Peptide-methionine (R)-S-oxide reductase is a repair enzyme that reduces the R form of methionine sulfoxide back to methionine. The site addressed here combined a loop rich in aromatic residues and prolines with the neighbouring strands and loops, and its partner was a helical minibinder of 63 residues. No experiments were involved: all structures and effects on binding were computational predictions.

Target sequence: MFCKHLKVLQRKGRVAHADTEWRKLLTPAQYAVLRKASTERPGSSPLNKEKRSGTFKCAGCGLPLFASSAKFESGTGWPSFTSAHPNAVDELPDYSIPFLPRTEVRCKACQGHIGHVFIDGPAPTGLRYCMNGVAMTFEPSSA

Starting binder sequence: GMTREEYIAEIRRLARAGGLSPKDERYMVKGLRIAKTERSLRLIFRNNKAVAERMEQLRRENQ

Modelled complex:
């Protein structure tokens, strides 16, 4: 029988697993980013060049995070978006690099690390959600 | 330009407006105190300000 705490978290719209379960559900690269907050190499994800209409979802739990309409070319080598879906992410201060404070972006449901958001983005929002492609999957709009 | 203490005072104000915890505020101030050059002081301040202002914006959106 699974732990009561897991059932309670899931009923609150949260997705929680023991670390051993995450290691089974995720590839090593997904695990490193989503659960250990690593950053993928720039240019490494095919999602950088993904241009079809559709939805970018959390690779850990499937929560819709970004619409393709919010995606833009940032020149950084990471998938970049002007906005997230409403209530899809949590944003919190990140001081892991003491001289480079940033705003971390996590999936609201599973708390997986997705990337960082910056205030140097284009109109309409002025925001640049700089995301690890390996932390997401893409679902094309139905044809 | 601003002195180190003026930068620290401004960051405390911004952190509180953004609803940052006392722990986060202490991290921001620590960065400003350990900066060794005026260039690094300005850079650390700018990055902290961006974080604090984003947190404030999120608080406003959730009201």
């Amino acid at each position: 029988m699974f732990c009561k705490h897991l059932k309670v978290l899931q009923r609150k719209g949260r997705v929680a697993h023991a670390d051993t379960e995450w290691r089974k559900l995720l590839t090593p690269a997904q695990y490193a980013v989503l659960r250990k907050a690593s950053t993928e190499r720039p240019g490494s994800s095919p999602l950088n060049k993904e241009k079809r209409s559709g939805t970018f979802k959390c690779a850990g739990c499937g929560l819709p995070l970004f619409a393709s309409s919010a995606k833009f070319e940032s020149g950084t080598g990471w998938p970049s978006f002007t906005s997230a879906h409403p209530n899809a992410v949590d944003e919190l201060p990140d001081y892991s690099i003491p001289f480079l404070p940033r705003t971390e972006v996590r999936c609201k449901a599973c708390q997986g690390h997705i990337g960082h958001v910056f205030i140097d983005g284009p109109a309409p929002t002025g925001l640049r959600y700089c995301m690890n492609g390996v932390a997401m999957t893409f679902e094309p709009s139905s044809a | 330009g601003m002195t180190r203490e003026e930068y620290i005072a401004e960051i405390r104000r911004l952190a509180r407006a953004g609803g940052l915890s006392p722990k986060d505020e202490r991290y921001m101030v620590k960065g400003l105190r350990i900066a060794k050059t005026e260039r690094s002081l300005r850079l650390i301040f700018r990055n902290n300000k961006a974080v604090a202002e984003r947190m404030e914006q999120l608080r406003r959106e959730n009201q």

In the starting model, binder helix 2 placed D24, Y27 and M28 against target Y95, and I34 against target F99. Along helix 3, I44 met target F99, N47 and N48 met target P101, and A50 met target I119. Binder V51, M55 and L58 together covered target E91, L92, P93, P101, R102 and T103, while binder R54 formed a salt bridge with target E91, lay against L127 and hydrogen-bonded to Y129. Each mutant was built from, and compared with, the best design up to that point, termed the working design.

## Mutant 1: D24F

D24F was strongly disfavored by the calculation. The aspartate in helix 2 had rested against target Y95, whereas the mutant could not be placed reliably on the target. Although phenylalanine can stack with tyrosine, a bulky nonpolar ring may have been a poor replacement for a small charged group here. The starting sequence remained the working design.

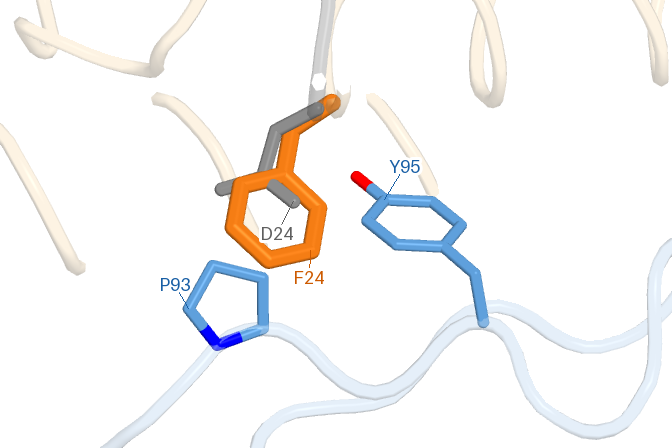
Binder change D24F, with the old side chain in gray, the new one in orange, and target P93 and Y95 in blue. Each close-up shows one of several predicted models, with close polar atoms joined by dashes; a bond that most other predictions lack is treated as absent in the text.

## Mutant 2: M28W

Predicted affinity rose with M28W. The methionine in helix 2 had contacted target Y95; tryptophan kept that contact, added a hydrogen bond to it and reached target P101, as suits a broad ring bearing an NH donor. Elsewhere, binder Y27 and K30 gained packing against target F99, and binder N47 exchanged its packing on P101 for a hydrogen bond to that residue's backbone. Binder V51 lost contact with target P93 and P101. The benefit may therefore have reflected both the indole and the adjustment around it. M28W was carried forward.

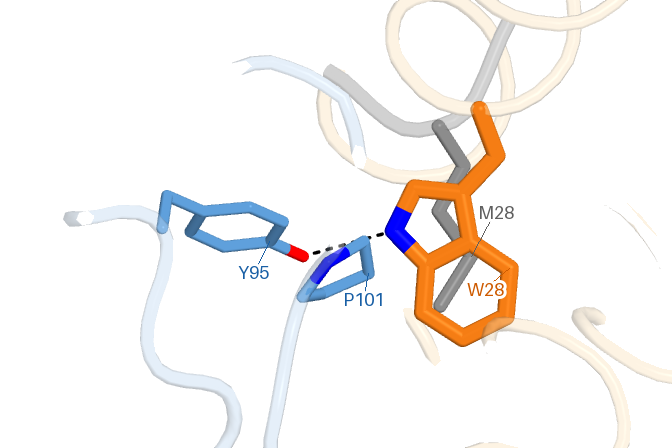
Binder change M28W beside target Y95 and P101.

## Mutant 3: L20F

With L20F, predicted affinity fell sharply. The leucine, in a binder loop, had only grazed target Y95, and the mutant yielded no dependable binding arrangement. So marginal a contact did not explain the loss, although leucine may have helped to position the start of helix 2. L20 was retained.

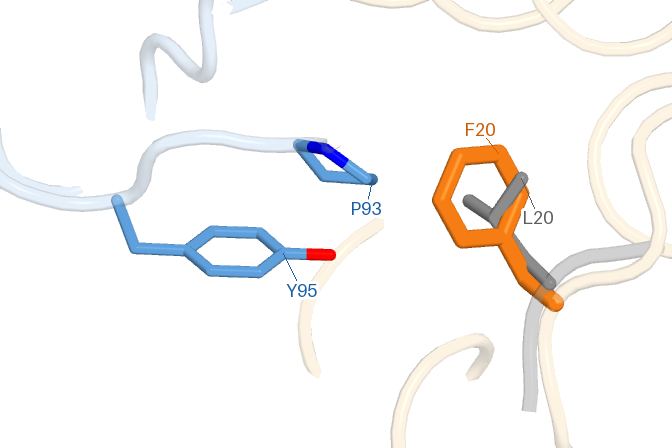
Binder change L20F, shown in superposition near target P93 and Y95.

## Mutant 4: D24Y

The calculation strongly disfavored D24Y, and it was discarded. In the working design, the aspartate both touched target Y95 and hydrogen-bonded to it; with tyrosine, the binder's placement became uncertain. Together with D24F, this suggested that an aromatic ring fitted poorly at position 24, even when it carried a hydroxyl capable of hydrogen bonding.

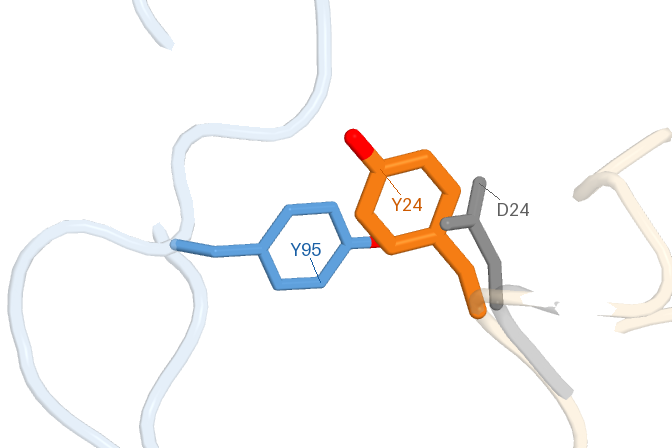
Overlay of the binder side chains for D24Y, with target Y95.

## Mutant 5: I44A

I44A caused a large fall in predicted affinity and was not kept. This helix 3 isoleucine had made only light contact with target F99 and L100, yet shortening it left no credible model of the complex. Its hydrophobic bulk may have supported the binder's helices where they met the target loop.

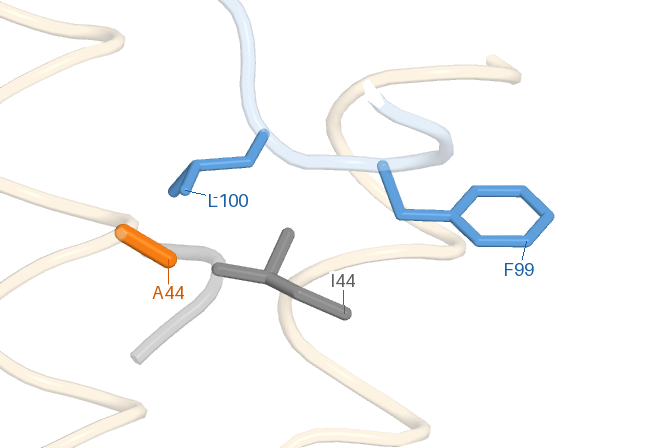
Binder change I44A next to target F99 and L100.

## Mutant 6: L43P

L43P was disfavored, leaving the working design unchanged. The leucine had brushed target L100, while the proline made no persistent contact with the target. Proline lacks the backbone NH needed for helical hydrogen bonding, so a distortion of helix 3 may have added to the loss of this small hydrophobic contact.

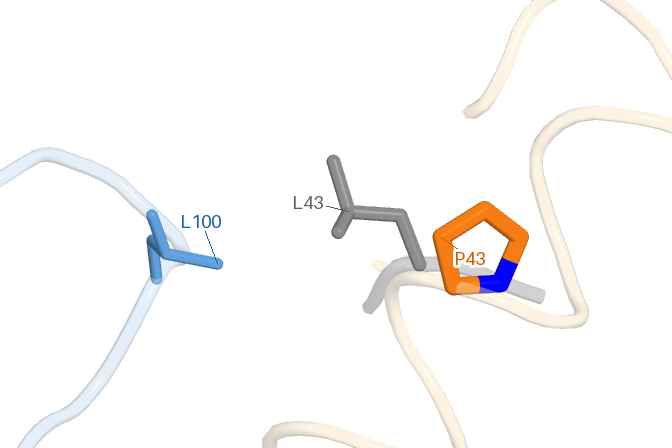
Binder change L43P and target L100.

## Mutant 7: D24E

The calculation favored D24E. Like the aspartate before it, glutamate lay against target Y95 and hydrogen-bonded to it, so the contacts alone did not account for the gain. The additional methylene may have let the carboxylate approach the tyrosine with less strain. The working design now carried D24E/M28W.

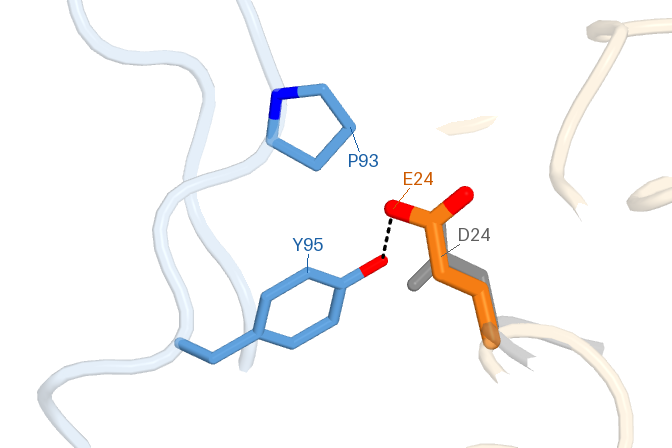
Binder change D24E alongside target P93 and Y95.

## Mutant 8: N48S

On introduction of N48S, predicted affinity fell steeply. The asparagine in helix 3 had packed against target P101, which the shorter serine scarcely reached. Binder K30 also lost target F99, and binder N47 traded its hydrogen bond to the P101 backbone for packing. New contacts of binder I44 with target F99 and binder V51 with target P93 apparently did not compensate in this background, and the mutant was set aside.

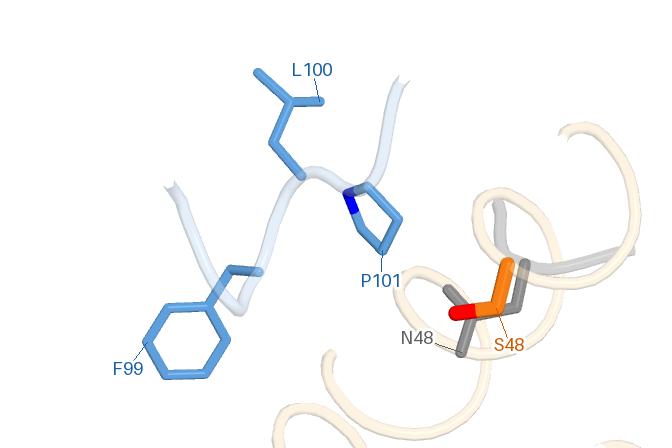
Binder change N48S with target F99, L100 and P101.

## Mutant 9: G31I/Q57I

The double change G31I/Q57I was heavily disfavored, and neither part was kept. Binder G31 in helix 2 had been just within reach of target F99, as had Q57 in helix 3 of target L127. The mutant had no well-defined position on the target. A branched side chain at 31 might have crowded the space beside F99, but the effects of the two changes could not be separated.

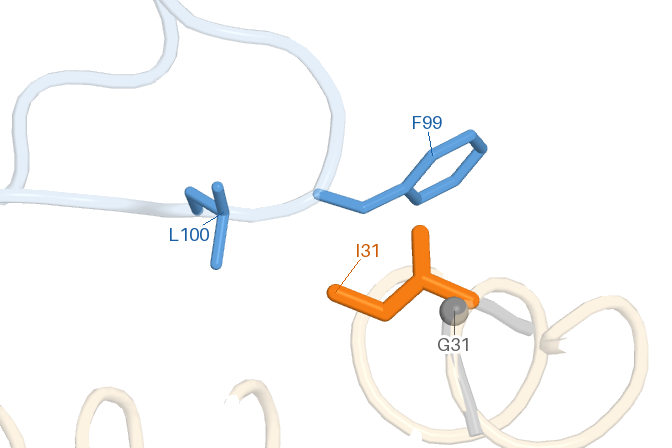
Binder change G31I, shown in superposition with target F99 and L100.

## Mutant 10: L20K

L20K lowered predicted affinity greatly and was rejected. In place of leucine's glancing contact with target Y95, lysine formed a salt bridge with target E91, but the binder sat differently on the target. The new charge pair was thus no simple addition to the old interface, in which E91 had already been paired with binder R54. As with L20F, a structural role for the leucine was a possible explanation.

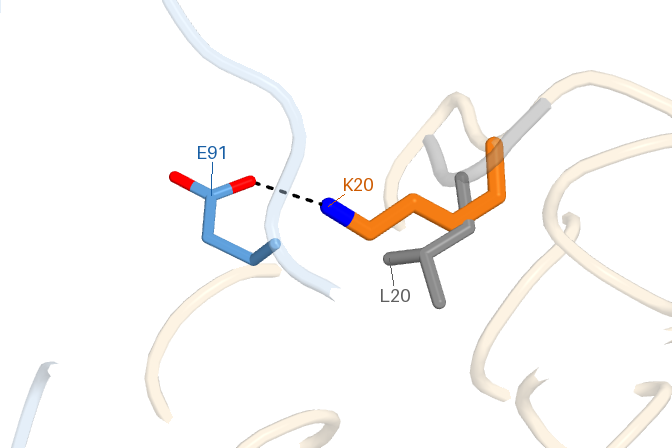
Overlay for binder change L20K, with target E91.

## Mutant 11: V51W/M55V

A large fall in predicted affinity followed V51W/M55V. In helix 3, V51 had lain against target R102, and M55 against target L92, P93 and T103; no reliable complex emerged once both were replaced. Tryptophan may have been too large to fit against these strands, or valine too short to span them as methionine had. Neither change was tested alone, and both original residues stayed.

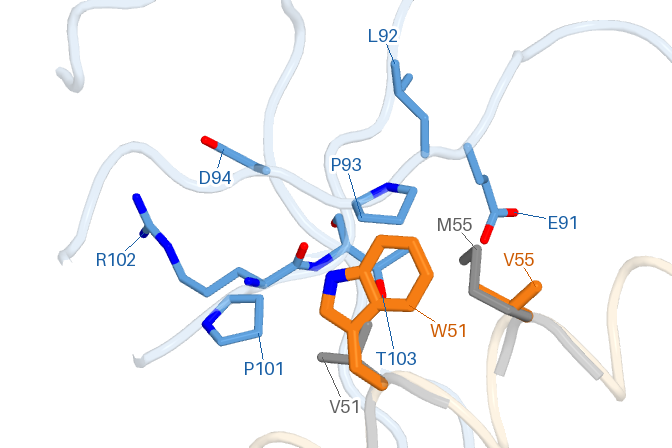
Binder changes V51W/M55V in superposition, with target E91 to D94 and P101 to T103.

## Mutant 12: S40M/N47S

S40M/N47S, both in helix 3, was strongly disfavored. Binder S40 had lacked a stable target contact, while N47 had packed against target L100 and hydrogen-bonded to the backbone of P101. The mutant adopted another binding arrangement, with M40 against target I119 and G126 and S47 only skimming target P93, P101, R102 and T103. Loss of the asparagine's anchoring or the pull of a new hydrophobic side chain could have caused the move. The pair was dropped.

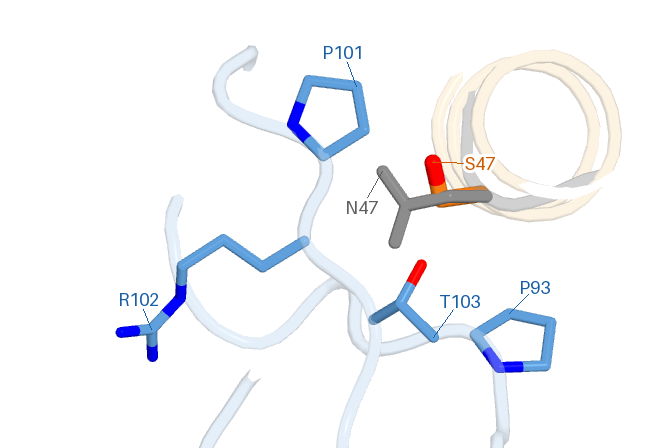
Overlay for binder change N47S, with target P93, P101, R102 and T103.

## Mutant 13: V51T

For V51T, predicted affinity fell far below that of the working design. Valine had packed against target R102, and the threonine mutant could not be positioned with confidence. Because the two side chains are nearly the same shape, the likely cost lay in putting a hydroxyl where a methyl group had been sheltered by the interface. Valine was retained.

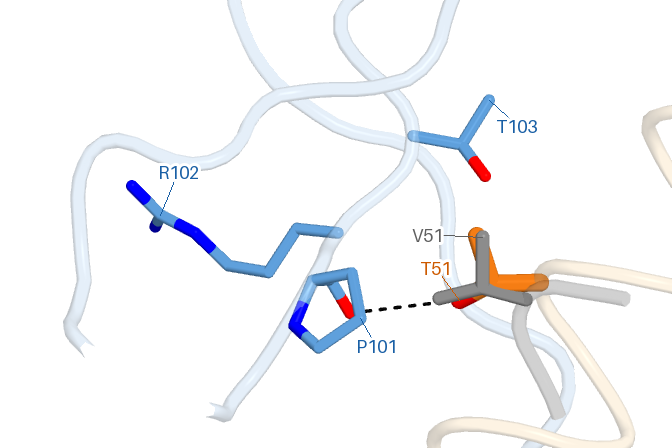
Binder change V51T facing target P101, R102 and T103.

## Mutant 14: I44T

The calculation disfavored I44T by a wide margin, and it was not adopted. Isoleucine's slight contacts with target F99 and L100 gave way to an unresolved binding mode. Threonine preserves branching at the β-carbon but is smaller and more polar, so this result agreed with I44A in suggesting a need for nonpolar volume.

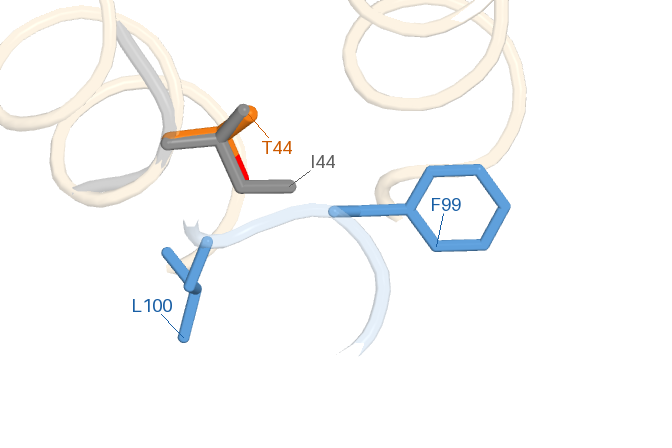
Binder change I44T, superposed beside target F99 and L100.

## Mutant 15: Y27M

Y27M produced a steep fall in predicted affinity. The tyrosine in helix 2 had packed against both target Y95 and F99 and hydrogen-bonded to the F99 backbone. Methionine kept only the Y95 contact. A rigid ring tipped with a hydroxyl appeared to tie together two parts of the target loop in a way that a flexible thioether could not, and Y27 stayed in place.

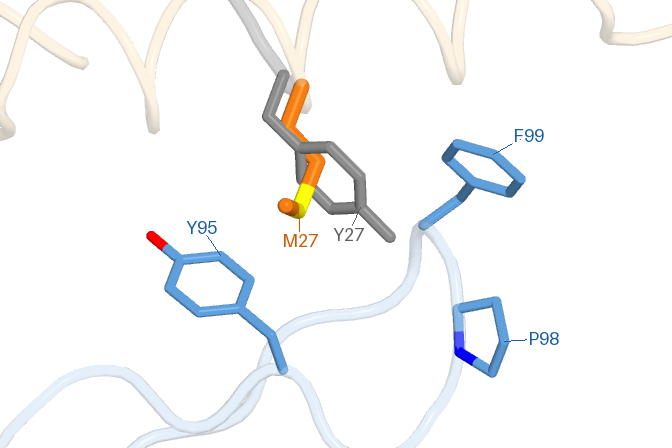
Binder change Y27M among target Y95, P98 and F99.

## Mutant 16: N48I

N48I was heavily disfavored and was discarded. Asparagine had rested on target P101, but isoleucine gave no trustworthy placement of the binder. Greater hydrophobicity beside the proline ring was evidently not sufficient; the position may have required a polar group or lacked room for a β-branched side chain.

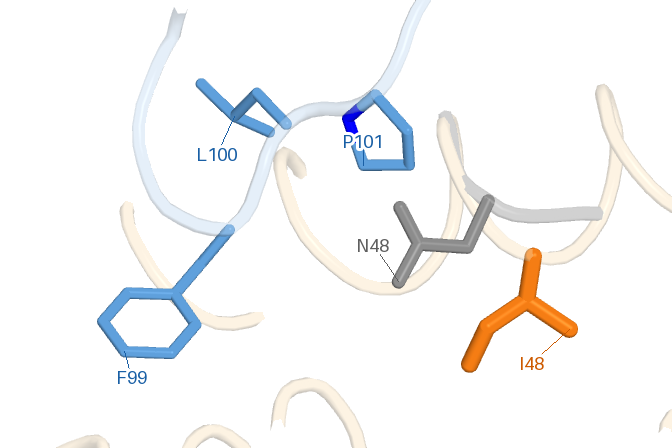
Superposed side chains for binder change N48I, with target F99, L100 and P101.

## Mutant 17: W28M/N48S

With W28M/N48S, predicted affinity rose. The restored methionine contacted target P101 but gave up tryptophan's packing and hydrogen bond with Y95, while S48 only grazed P101. Binder L43 gained packing against target L100, binder V51 regained target P93, and binder N47 packed against P101 instead of hydrogen-bonding to its backbone.

This sequence differed from the strongly disfavored mutant 8 only at position 28. Methionine was therefore preferred alongside S48, although tryptophan had been preferred earlier alongside N48. Both positions bordered target P101, and the smaller pair may have allowed helix 3 to settle differently against the loop. Both changes entered the working design, which also kept E24.

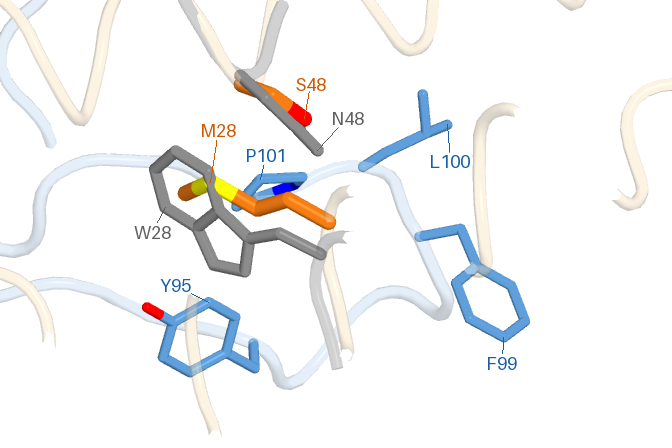
Binder changes W28M/N48S with target Y95, F99, L100 and P101.

## Mutant 18: I44V

I44V was strongly disfavored by the calculation and was not retained. In the new working design, isoleucine packed against target F99; with valine, the complex could no longer be modelled with confidence. Valine is also nonpolar and β-branched but has one carbon fewer, so all three replacements at this position pointed to a need for isoleucine's full length.

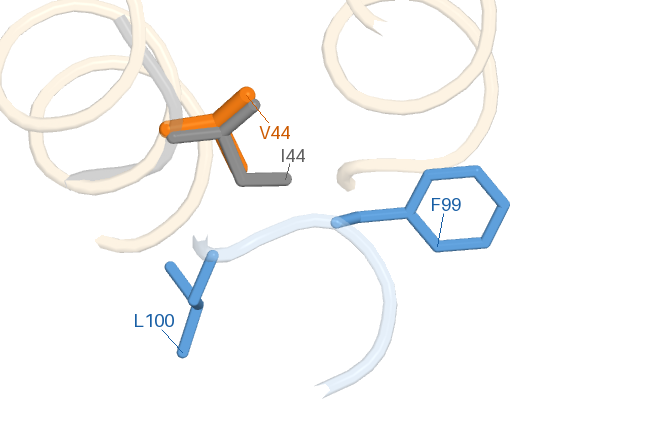
Overlay for binder change I44V, with target F99 and L100.

## The final design

The best design overall was mutant 17. Since position 28 had returned to methionine, it differed from the start only by D24E/N48S, yet its predicted affinity was far higher and its interface was modelled with confidence.

Final binder sequence: GMTREEYIAEIRRLARAGGLSPKEERYMVKGLRIAKTERSLRLIFRNSKAVAERMEQLRRENQ

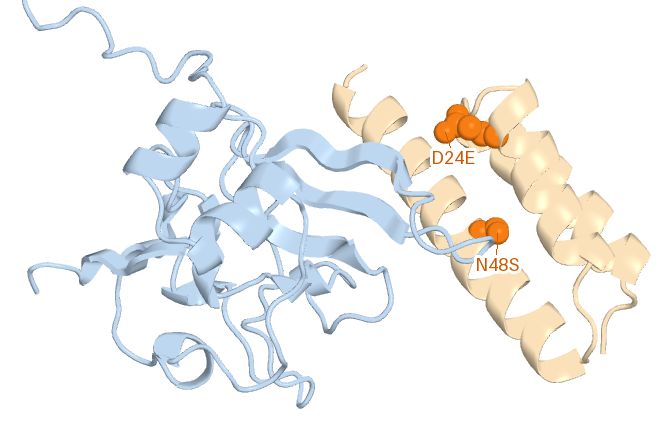
The whole final complex, with the target in pale blue, the binder in pale orange, and side chains differing from the start as orange spheres.

## What the target preferred in a binder

The predictions favored a binder that enclosed the target loop from Y95 to P101 with closely fitted side chains. On helix 2, this meant a carboxylate at 24, preferably glutamate, to hydrogen-bond with target Y95, and tyrosine at 27 to bridge target Y95 and F99. On helix 3, it meant isoleucine at 44 against target F99, leucine at 43 against L100, and nonpolar valine at 51 against P93, P101 and R102. Binder positions 28 and 48, around target P101, were best chosen as a pair, with methionine and serine the most favored combination tested.

Other contacts completed the final model but were not probed individually. Binder K30 and I34 flanked target F99, N47 lay against target L100 and P101, and A50, M55 and L58 supplied nonpolar packing beside the loop. Binder R46 and R54 formed salt bridges with target D120 and E91, respectively.

The calculations argued against aromatic rings at binder position 24, methionine at 27, proline at 43, smaller residues at 44, isoleucine at 48, a hydroxyl at 51, and S48 combined with W28. They also favored leaving L20 alone: like I44, it showed that a binder residue making little contact with the target was not necessarily free to change.